# Variants of a minibinder against a bacterial peptidyl-prolyl cis-trans isomerase

Target isomerase: MKTFVFAFLLVAFSACQNEPVVEIQTTLGNIQVELYSDKAPVTANNFLQLVEDSVYNNAEFYRTVRMNNQPHNQVKIEVIQGGLFADSLVDKIPTIPHETTQQTGIQHKNGVISMARNKPGSASSEFFICIGDQPALDYGGKRNPDGQGFAAFGKVIKGMDVVKQIQMQPDSGQYLVHPVKILNISRIK

Starting binder, 64 residues: MTLIERLQIVLKRAGLPGLENAEVLSAEEMSAKAVLKSVKGTYYHLKVRTEAGEERINLFEEPR

This is the structural model for those sequences.
């Protein structure tokens, strides 16, 4: 009478629980990132698509934000930022709708990966990784005056030591003097 | 003063390890991709000569 409805629901949802993992290979070491494709499907799947399309093979970590290098920001954060850097490359990548931390339930905790952007809806290829908890980047957080926060979509599961090593590289005005090259990003799960 | 001469002074004042005697060979002004555009100043992609050869670095020049 009602038995086969339960069987179909269980099978469908079990197949969707496997979260993808990517590896970011840098000249300073490797970083493994688990992607929350179920919680942040727009953002996580955009990043996966760019990985699968080898978009990041010309990429770099180019910006570091530490407590001591933000003299013009009253709300301090700590991140490293990577991607394509050059406007001519970034402008070729389609933007995605903004997925808030309120919509996804993903907070900017230590090791969380998130999308860099200007306005909500302007994110495309540029991303950052949090060092320590960064609640100012969540929905309603005060890092941005628009109150929409940033689109968190995954977390580092291995290589936070590499992330911290990149953060400590010499900078000029938050830009790395020598950007850390991203050799590739590849899916490993 | 030329752009190169000015940036040579900016590089020296920055006190960057390993670049104390670097010679600025060329400079390209870069747009900054800041979330809130809160940084005032100009970013340059420099080509420099060091004892190890030529390399490319990023350098920030504060406004005036």
């Amino acid at each position: 009478m009602k038995t086969f409805v339960f069987a179909f629901l269980l099978v469908a949802f079990s197949a969707c629980q496997n979260e993808p993992v990517v590896e970011i290979q840098t000249t300073l070491g490797n970083i493994q990132v688990e992607l929350y494709s179920d919680k942040a499907p727009v953002t996580a799947n955009n990043f996966l698509q760019l990985v699968e399309d080898s978009v990041y093979n010309n990429a770099e970590f180019y910006r570091t934000v530490r407590m001591n290098n933000q003299p013009h920001n009253q709300v301090k954060i700590e991140v490293i930022q990577g991607g394509l850097f050059a406007d001519s490359l970034v402008d070729k990548i389609p933007t995605i709708p903004h997925e808030t931390t309120q919509q996804t339930g993903i907070q900017h905790k230590n090791g969380v990966i998130s999308m860099a952007r200007n306005k909500p809806g302007s994110a495309s290829s540029e991303f950052f990784i949090c060092i320590g908890d960064q609640p100012a980047l969540d929905y309603g957080g005060k890092r941005n005056p628009d109150g929409q926060g940033f689109a968190a979509f995954g977390k580092v599961i291995k290589g936070m030591d590499v992330v911290k090593q990149i953060q400590m590289q010499p900078d000029s005005g938050q830009y790395l003097v020598h950007p850390v090259k991203i050799l590739n990003i590849s899916r490993i799960k | 003063m030329t752009l190169i001469e000015r940036l040579q002074i900016v590089l020296k004042r920055a006190g960057l390890p390993g670049l104390e005697n670097a010679e600025v060979l060329s400079a390209e002004e870069m747009s900054a991709k800041a979330v809130l555009k809160s940084v005032k100043g100009t970013y340059y992609h420099l080509k420099v000569r060091t004892e190890a050869g030529e390399e490319r670095i990023n350098l920030f020049e504060e406004p005036r």

## The site

The starting binder lays its third strand along target residues Ser172 to His178, a stretch offering both backbone hydrogen bonds and the side chains of Tyr175 and Val177. A binder loop meets the target's aromatic Phe85 and acidic Asp87 and Asp91.

Every effect described rests on a model's assessment of a predicted interface, so structures and outcomes alike are computed, not measured. Each trial mutates the reference, the best binder so far, and is compared with it. Mutations carry forward only when a variant becomes the reference.

## Trial 1: Ala32Leu, Arg56Ser, Asn58Phe

Leucine in place of Ala32, serine in place of Arg56 and phenylalanine in place of Asn58 are together predicted to weaken binding. Both new hydrophobic side chains reach target Phe85, and position 56 stays peripheral. Position 58 keeps its backbone pairing with target Val177 but loses its hydrogen bond to the backbone of target Leu176, a loss that may outweigh the added packing.

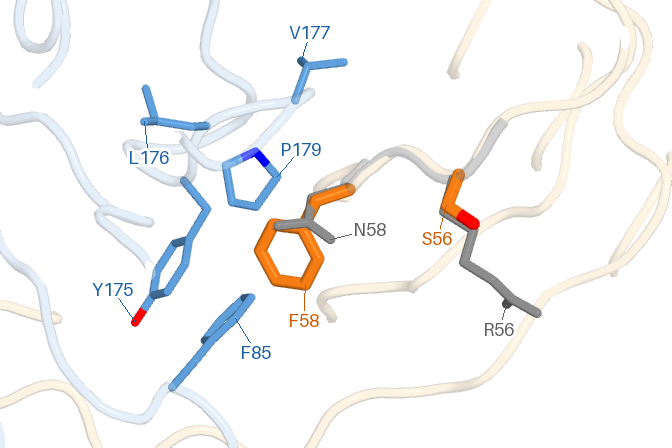
Asn58Phe and Arg56Ser, with old side chains in gray, new ones in orange, and target residues including Phe85, Leu176 and Val177 in blue. Each close-up shows one of several predicted models, with close polar atoms joined by dashes; the text goes by what most predictions agree on, which may be fewer bonds.

## Trial 2: Tyr43Leu

Leucine in place of Tyr43 is expected to enhance affinity greatly. On the binder's second strand, tyrosine lies against target Gly173 and Tyr175 and hydrogen-bonds to the glycine's backbone. Leucine gives up that bond and touches both target Phe85 and Tyr175, suggesting that a compact hydrophobic group suits these rings better. This variant becomes the reference.

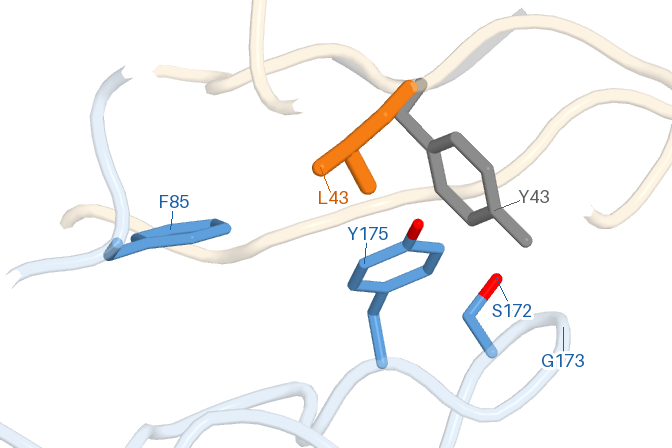
Tyr43Leu beside target Phe85, Gly173 and Tyr175.

## Trial 3: Ile57Val, Asn58Val, Phe60Tyr

With valine in place of both Ile57 and Asn58, and tyrosine in place of Phe60, the design is far less likely to bind, by the model. The original residues hold the third strand against the target between Ser172 and His178. The variant cannot be placed reliably, so its contacts offer no explanation.

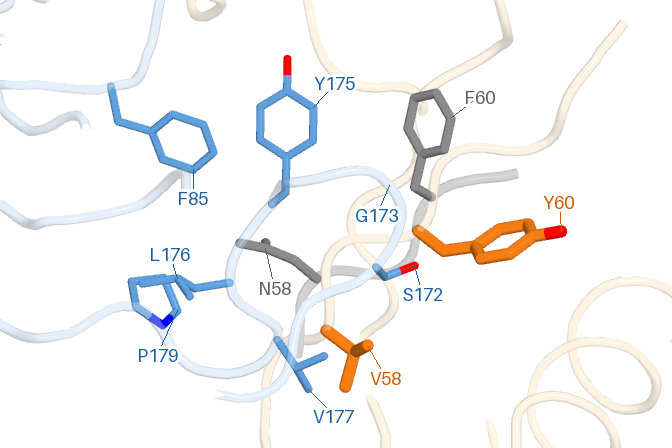
Asn58Val and Phe60Tyr, laid onto the reference pose near target Ser172, Tyr175 and Val177.

## Trial 4: Val35Asp

Aspartate in place of Val35 is predicted to be neutral. The loop valine only grazes target Gln81. Aspartate approaches target Arg63 and Arg117 without forming a salt bridge, which may be why the charge brings nothing.

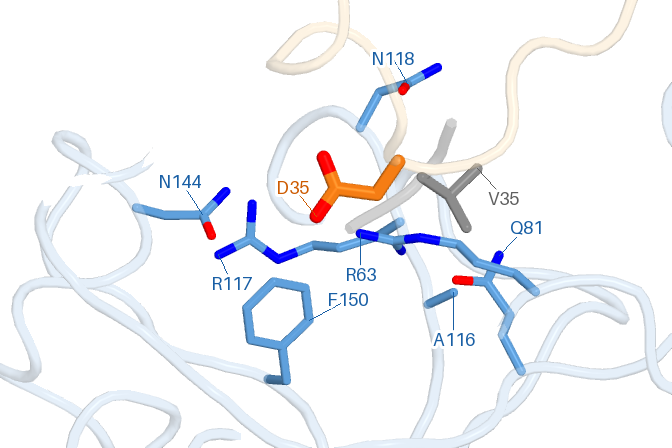
Val35Asp near target Arg63, Gln81 and Arg117.

## Trial 5: Ile57Lys

Lysine in place of Ile57 is expected to reduce affinity sharply. Isoleucine rests against target Val177 and His178, whereas the lysine variant has no dependable binding position. A flexible, charged chain is probably a poor substitute for a branched hydrophobic one that favors a strand.

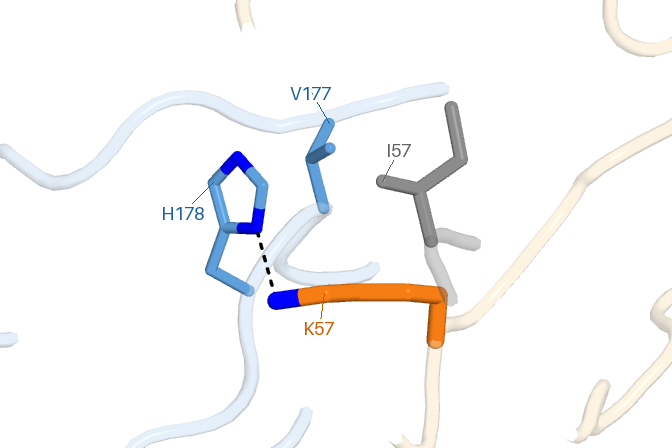
Ile57Lys beside target Val177 and His178.

## Trial 6: Leu16Tyr, Ala32Pro, His45Arg

Tyrosine in place of Leu16, proline in place of Ala32 and arginine in place of His45 are jointly predicted to strengthen binding. Tyrosine keeps leucine's contact with target Val177 and adds a hydrogen bond to the backbone of target Asp171. Proline trades a backbone hydrogen bond with target Asp87 for contact with target Tyr175. Where histidine has no steady partner, arginine forms a salt bridge with target Glu60 and leans on target Phe85.

The binder also shifts, bringing its Leu19 against target His178 and parting its Ser31 from target Asp87. This trial alone cannot apportion the credit. All three mutations enter the reference.

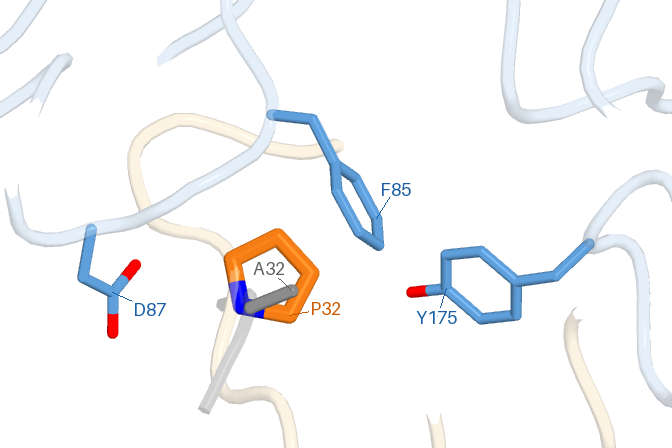
Ala32Pro near target Phe85, Asp87 and Tyr175.

## Trial 7: Leu43Tyr

Restoring tyrosine in place of Leu43 is predicted to be strongly deleterious. The hydrogen bond to target Gly173 returns, and this position's contact with target Phe85 disappears. The preference for leucine thus holds in two backgrounds, consistent with packing mattering more here than the polar bond.

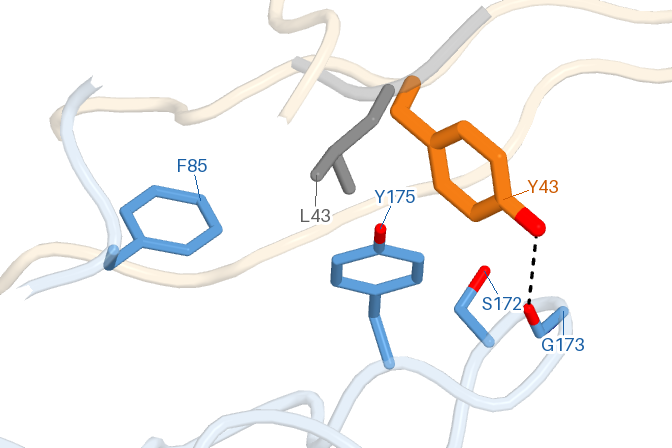
Leu43Tyr with target Phe85, Gly173 and Tyr175.

## Trial 8: Val35Arg, Val39Asn, Leu43Met

Arginine in place of Val35, asparagine in place of Val39 and methionine in place of Leu43 leave expected affinity about the same. Both valines are marginal to the interface, whereas arginine pairs with target Asp87 and Asp91 and asparagine meets target His72. Methionine preserves the contacts with target Phe85 and Tyr175 and may be an adequate substitute, although opposing effects could cancel.

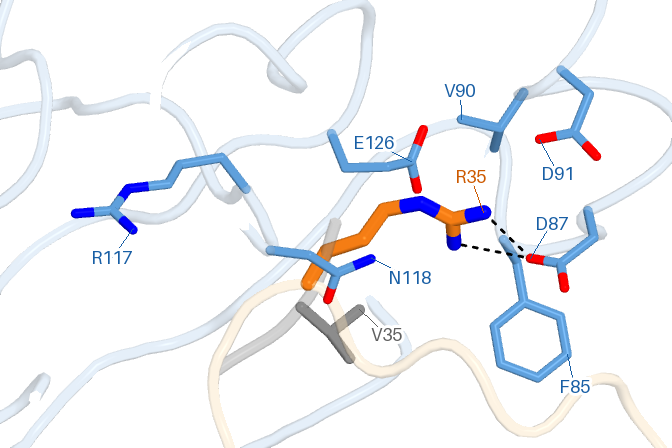
Val35Arg among target Asp87, Asp91, Arg117 and Glu126.

## Trial 9: Lys33Met

With methionine in place of Lys33, the design is about as likely to bind, by the model. Lysine skims target Asp87 and Asn118. Methionine lies against target Val90, Arg117 and Glu126, and its backbone bonds to target Gln81, but these extra loop contacts bring no evident advantage.

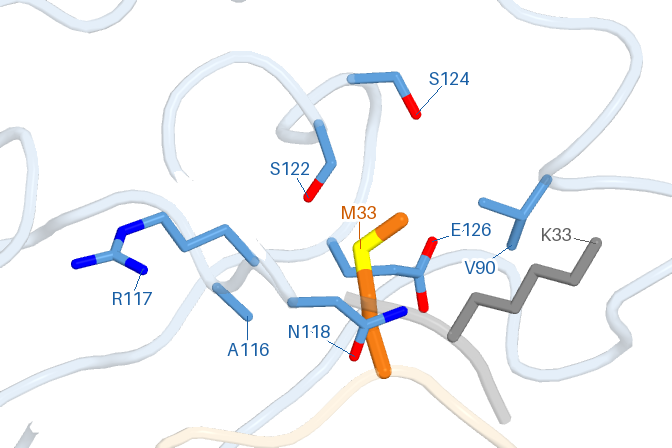
Lys33Met near target Val90, Arg117 and Glu126.

## Trial 10: Met30Asn, Ala34Gln, Glu55Asn

Asparagine in place of both Met30 and Glu55, with glutamine in place of Ala34, is predicted to be neutral. Position 30 keeps target Phe85 but releases Ala86, and position 34 exchanges a hydrogen bond to target Asn118 for one to the backbone of target Ser122. Position 55 loses its bond to target His178, which appears either dispensable or compensated.

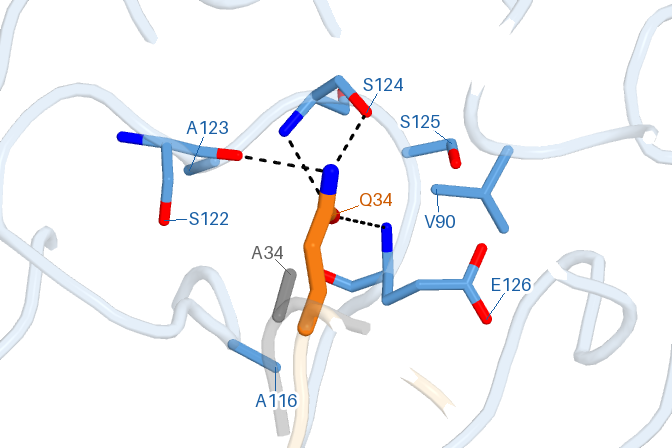
Ala34Gln beside target Ala116, Ser122 and Glu126.

## Trial 11: Val35Leu

Little change in affinity is expected from leucine in place of Val35. The longer side chain turns glancing contacts into packing with target Ile77, Val79, Ala116, Phe128 and Phe150. The contacts do not explain why this hydrophobic match goes unrewarded.

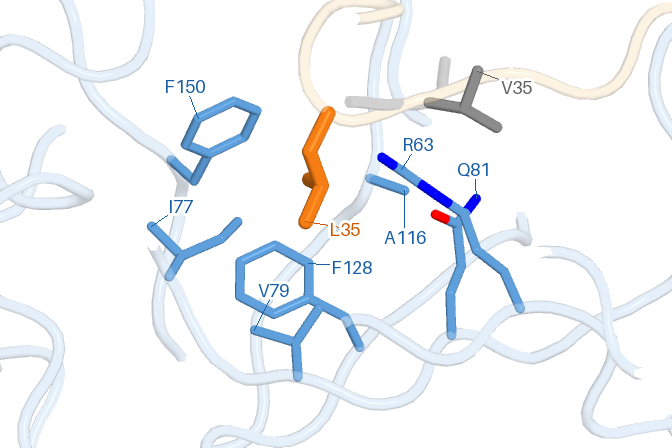
Val35Leu near target Ile77, Val79, Phe128 and Phe150, with the old binder laid onto the new pose.

## Trial 12: Asn58Val

Valine in place of Asn58 is predicted to weaken binding severely. Asparagine touches target Tyr175, bonds through its side chain to the backbone of target Leu176, and pairs backbone to backbone with target Val177. With valine, no trustworthy arrangement emerges, plausibly because the amide helps align the strand. This mutation could by itself account for trial 3.

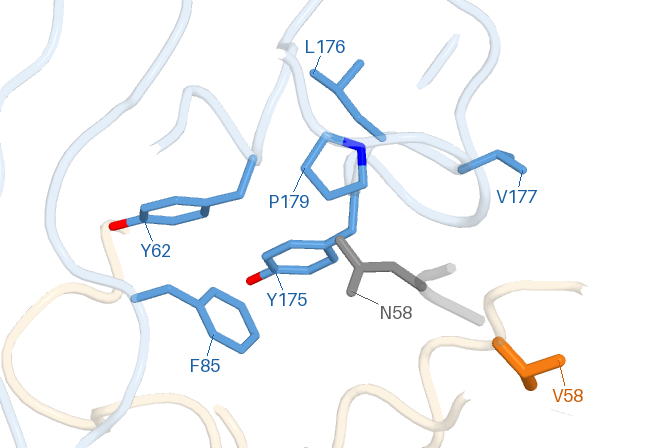
Asn58Val alongside target Tyr175, Leu176 and Val177.

## Trial 13: Leu19Lys, Glu55Lys, Leu59Glu

Lysine in place of both Leu19 and Glu55, with glutamate in place of Leu59, makes the design much less likely to bind, by the model. In the reference, positions 19 and 55 engage target His178, while position 59 hardly reaches target Ser172. The variant's placement is uncertain. Replacing two leucines with charges might disturb the binder's own fold, but no cause is isolated.

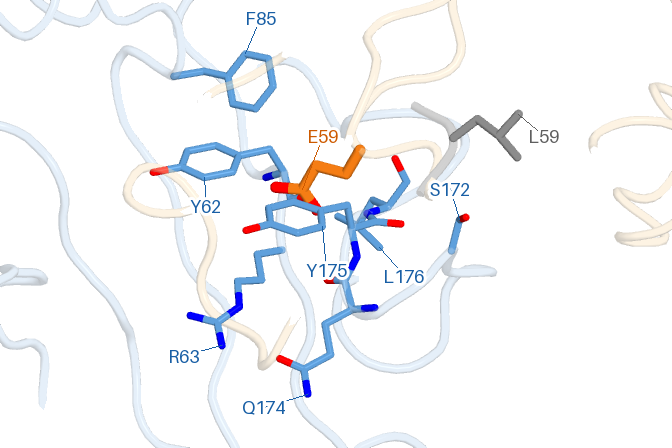
Leu59Glu, laid onto the reference pose near target Ser172, Gln174 and Tyr175.

## Trial 14: Pro32Ala

Returning alanine in place of Pro32 is predicted to be neutral. Alanine keeps target Phe85, loses target Tyr175 and recovers the backbone hydrogen bond to target Asp87. The gain in trial 6 therefore probably comes from binder Tyr16, Arg45 or both.

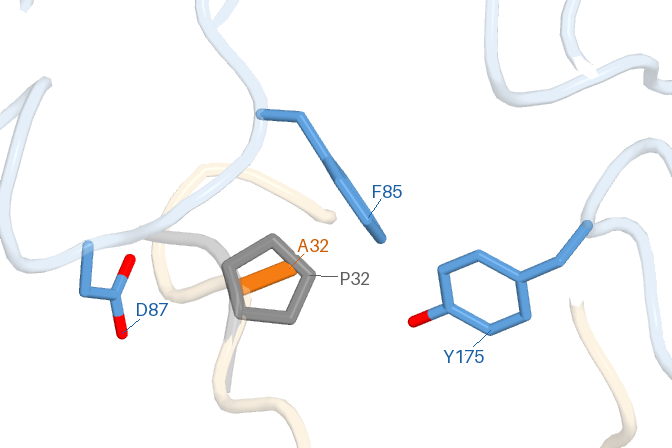
Pro32Ala with target Phe85, Asp87 and Tyr175.

## Trial 15: Val35Ala, Leu36Ala, Asn58Met

Alanine in place of both Val35 and Leu36, with methionine in place of Asn58, is expected to reduce affinity greatly. The binder sits differently: position 36 leaves target Arg63 and Arg143 for target Tyr175, which position 35 also brushes. Methionine makes no lasting contact. Given trial 12, losing the asparagine is a likely cause, though the alanines may contribute.

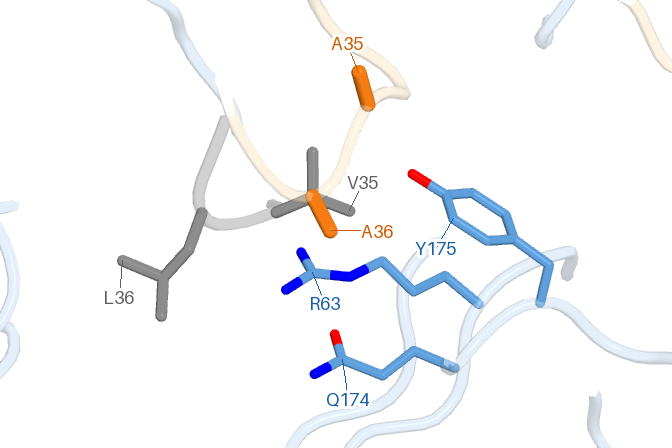
Leu36Ala and Val35Ala near target Arg63, Gln174 and Tyr175, with the old binder laid onto the new pose.

## Trial 16: Ile57Tyr

Tyrosine in place of Ile57 is predicted to be highly deleterious. The ring retains target Val177 and reaches target His178, but binder Leu19 and Glu55 both lose hold of that histidine. Together with the lysine result, this suggests that isoleucine's size and shape matter.

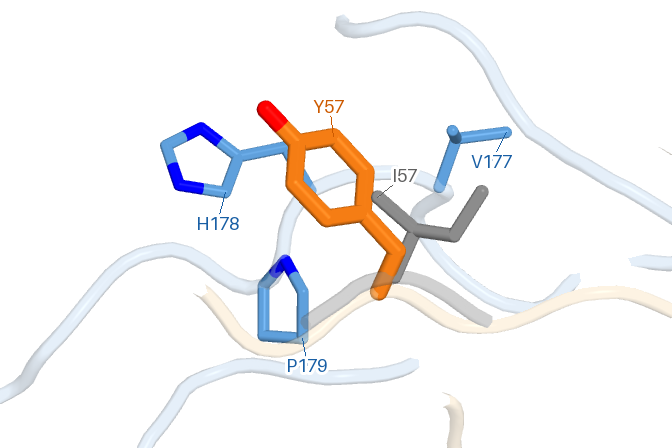
Ile57Tyr beside target Val177, His178 and Pro179.

## Trial 17: Ala34Phe

Phenylalanine in place of Ala34 leaves predicted binding essentially unchanged. A backbone hydrogen bond to target Asn118 gives way to packing across target Ala116, Arg117, Asn118 and Glu126, while binder Ser38 loses its bond to target Asn73. The gains and losses may balance.

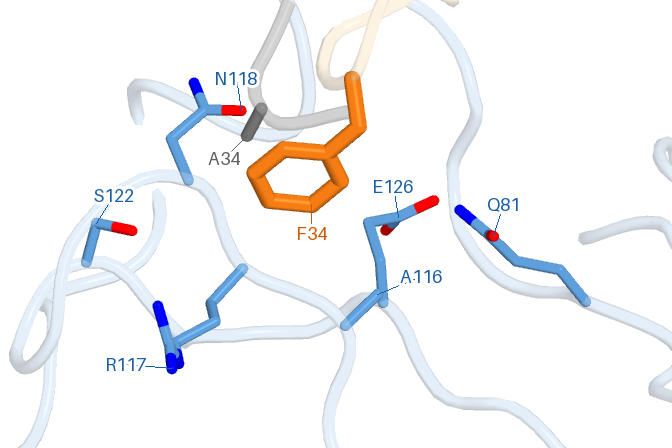
Ala34Phe near target Ala116, Arg117, Asn118 and Glu126, with the old binder laid onto the new pose.

## Trial 18: Phe60Asn

Asparagine in place of Phe60 is predicted to be beneficial. Both residues bond through their backbone to target Ser172 and touch target Ser172, Gly173 and Tyr175, so the local contacts do not explain the gain. A smaller polar group may better suit this target loop, and elsewhere binder Val35 now settles against target Arg63 and Tyr175. The mutation is retained.

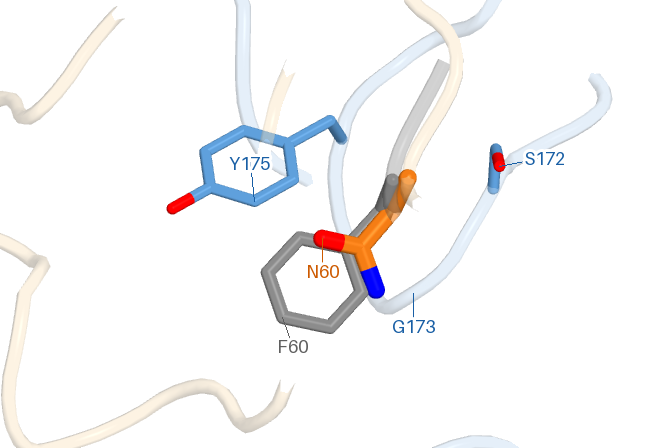
Phe60Asn beside target Ser172, Gly173 and Tyr175.

## The highest-ranked design

The best design in the series comes from trial 18: MTLIERLQIVLKRAGYPGLENAEVLSAEEMSPKAVLKSVKGTLYRLKVRTEAGEERINLNEEPR

It differs from the start by Tyr16, Pro32, Leu43, Arg45 and Asn60. Its interface is confidently modelled, and it is predicted to bind far better than the starting design.

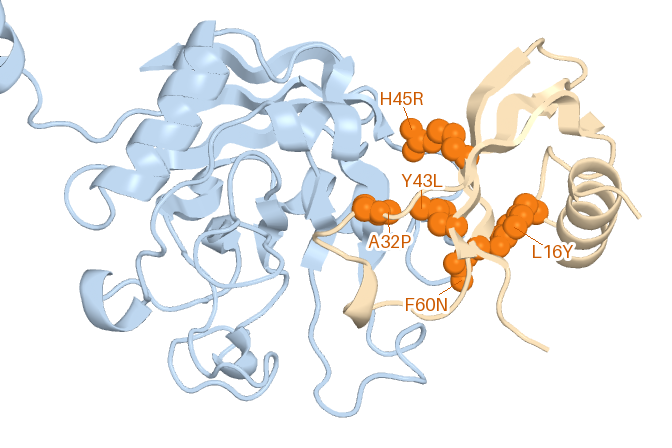
The whole final complex, with the target in pale blue, the binder in pale orange and side chains that differ from the start as orange spheres.

## What this target wants from a binder

The predictions favor a strand fitted closely to target Ser172 through His178. On the binder, this calls for isoleucine at 57, against target Val177, and asparagine at 58, bonded to the backbone of target Leu176. Asparagine is also preferred to phenylalanine at 60. Binder position 43 does best with a nonaromatic hydrophobic side chain touching target Phe85 and Tyr175: leucine, or possibly methionine. Tyrosine at 16 and arginine at 45, reaching target Asp171 and Glu60 respectively, are favored together, with their separate contributions unresolved.

The predictions argue against tyrosine at binder position 43, lysine or tyrosine at 57, hydrophobic replacements at 58, and the combined charge changes at 19, 55 and 59. Binder loop positions 33 to 35 accept varied chemistry, but larger side chains there add contacts without improving expected affinity.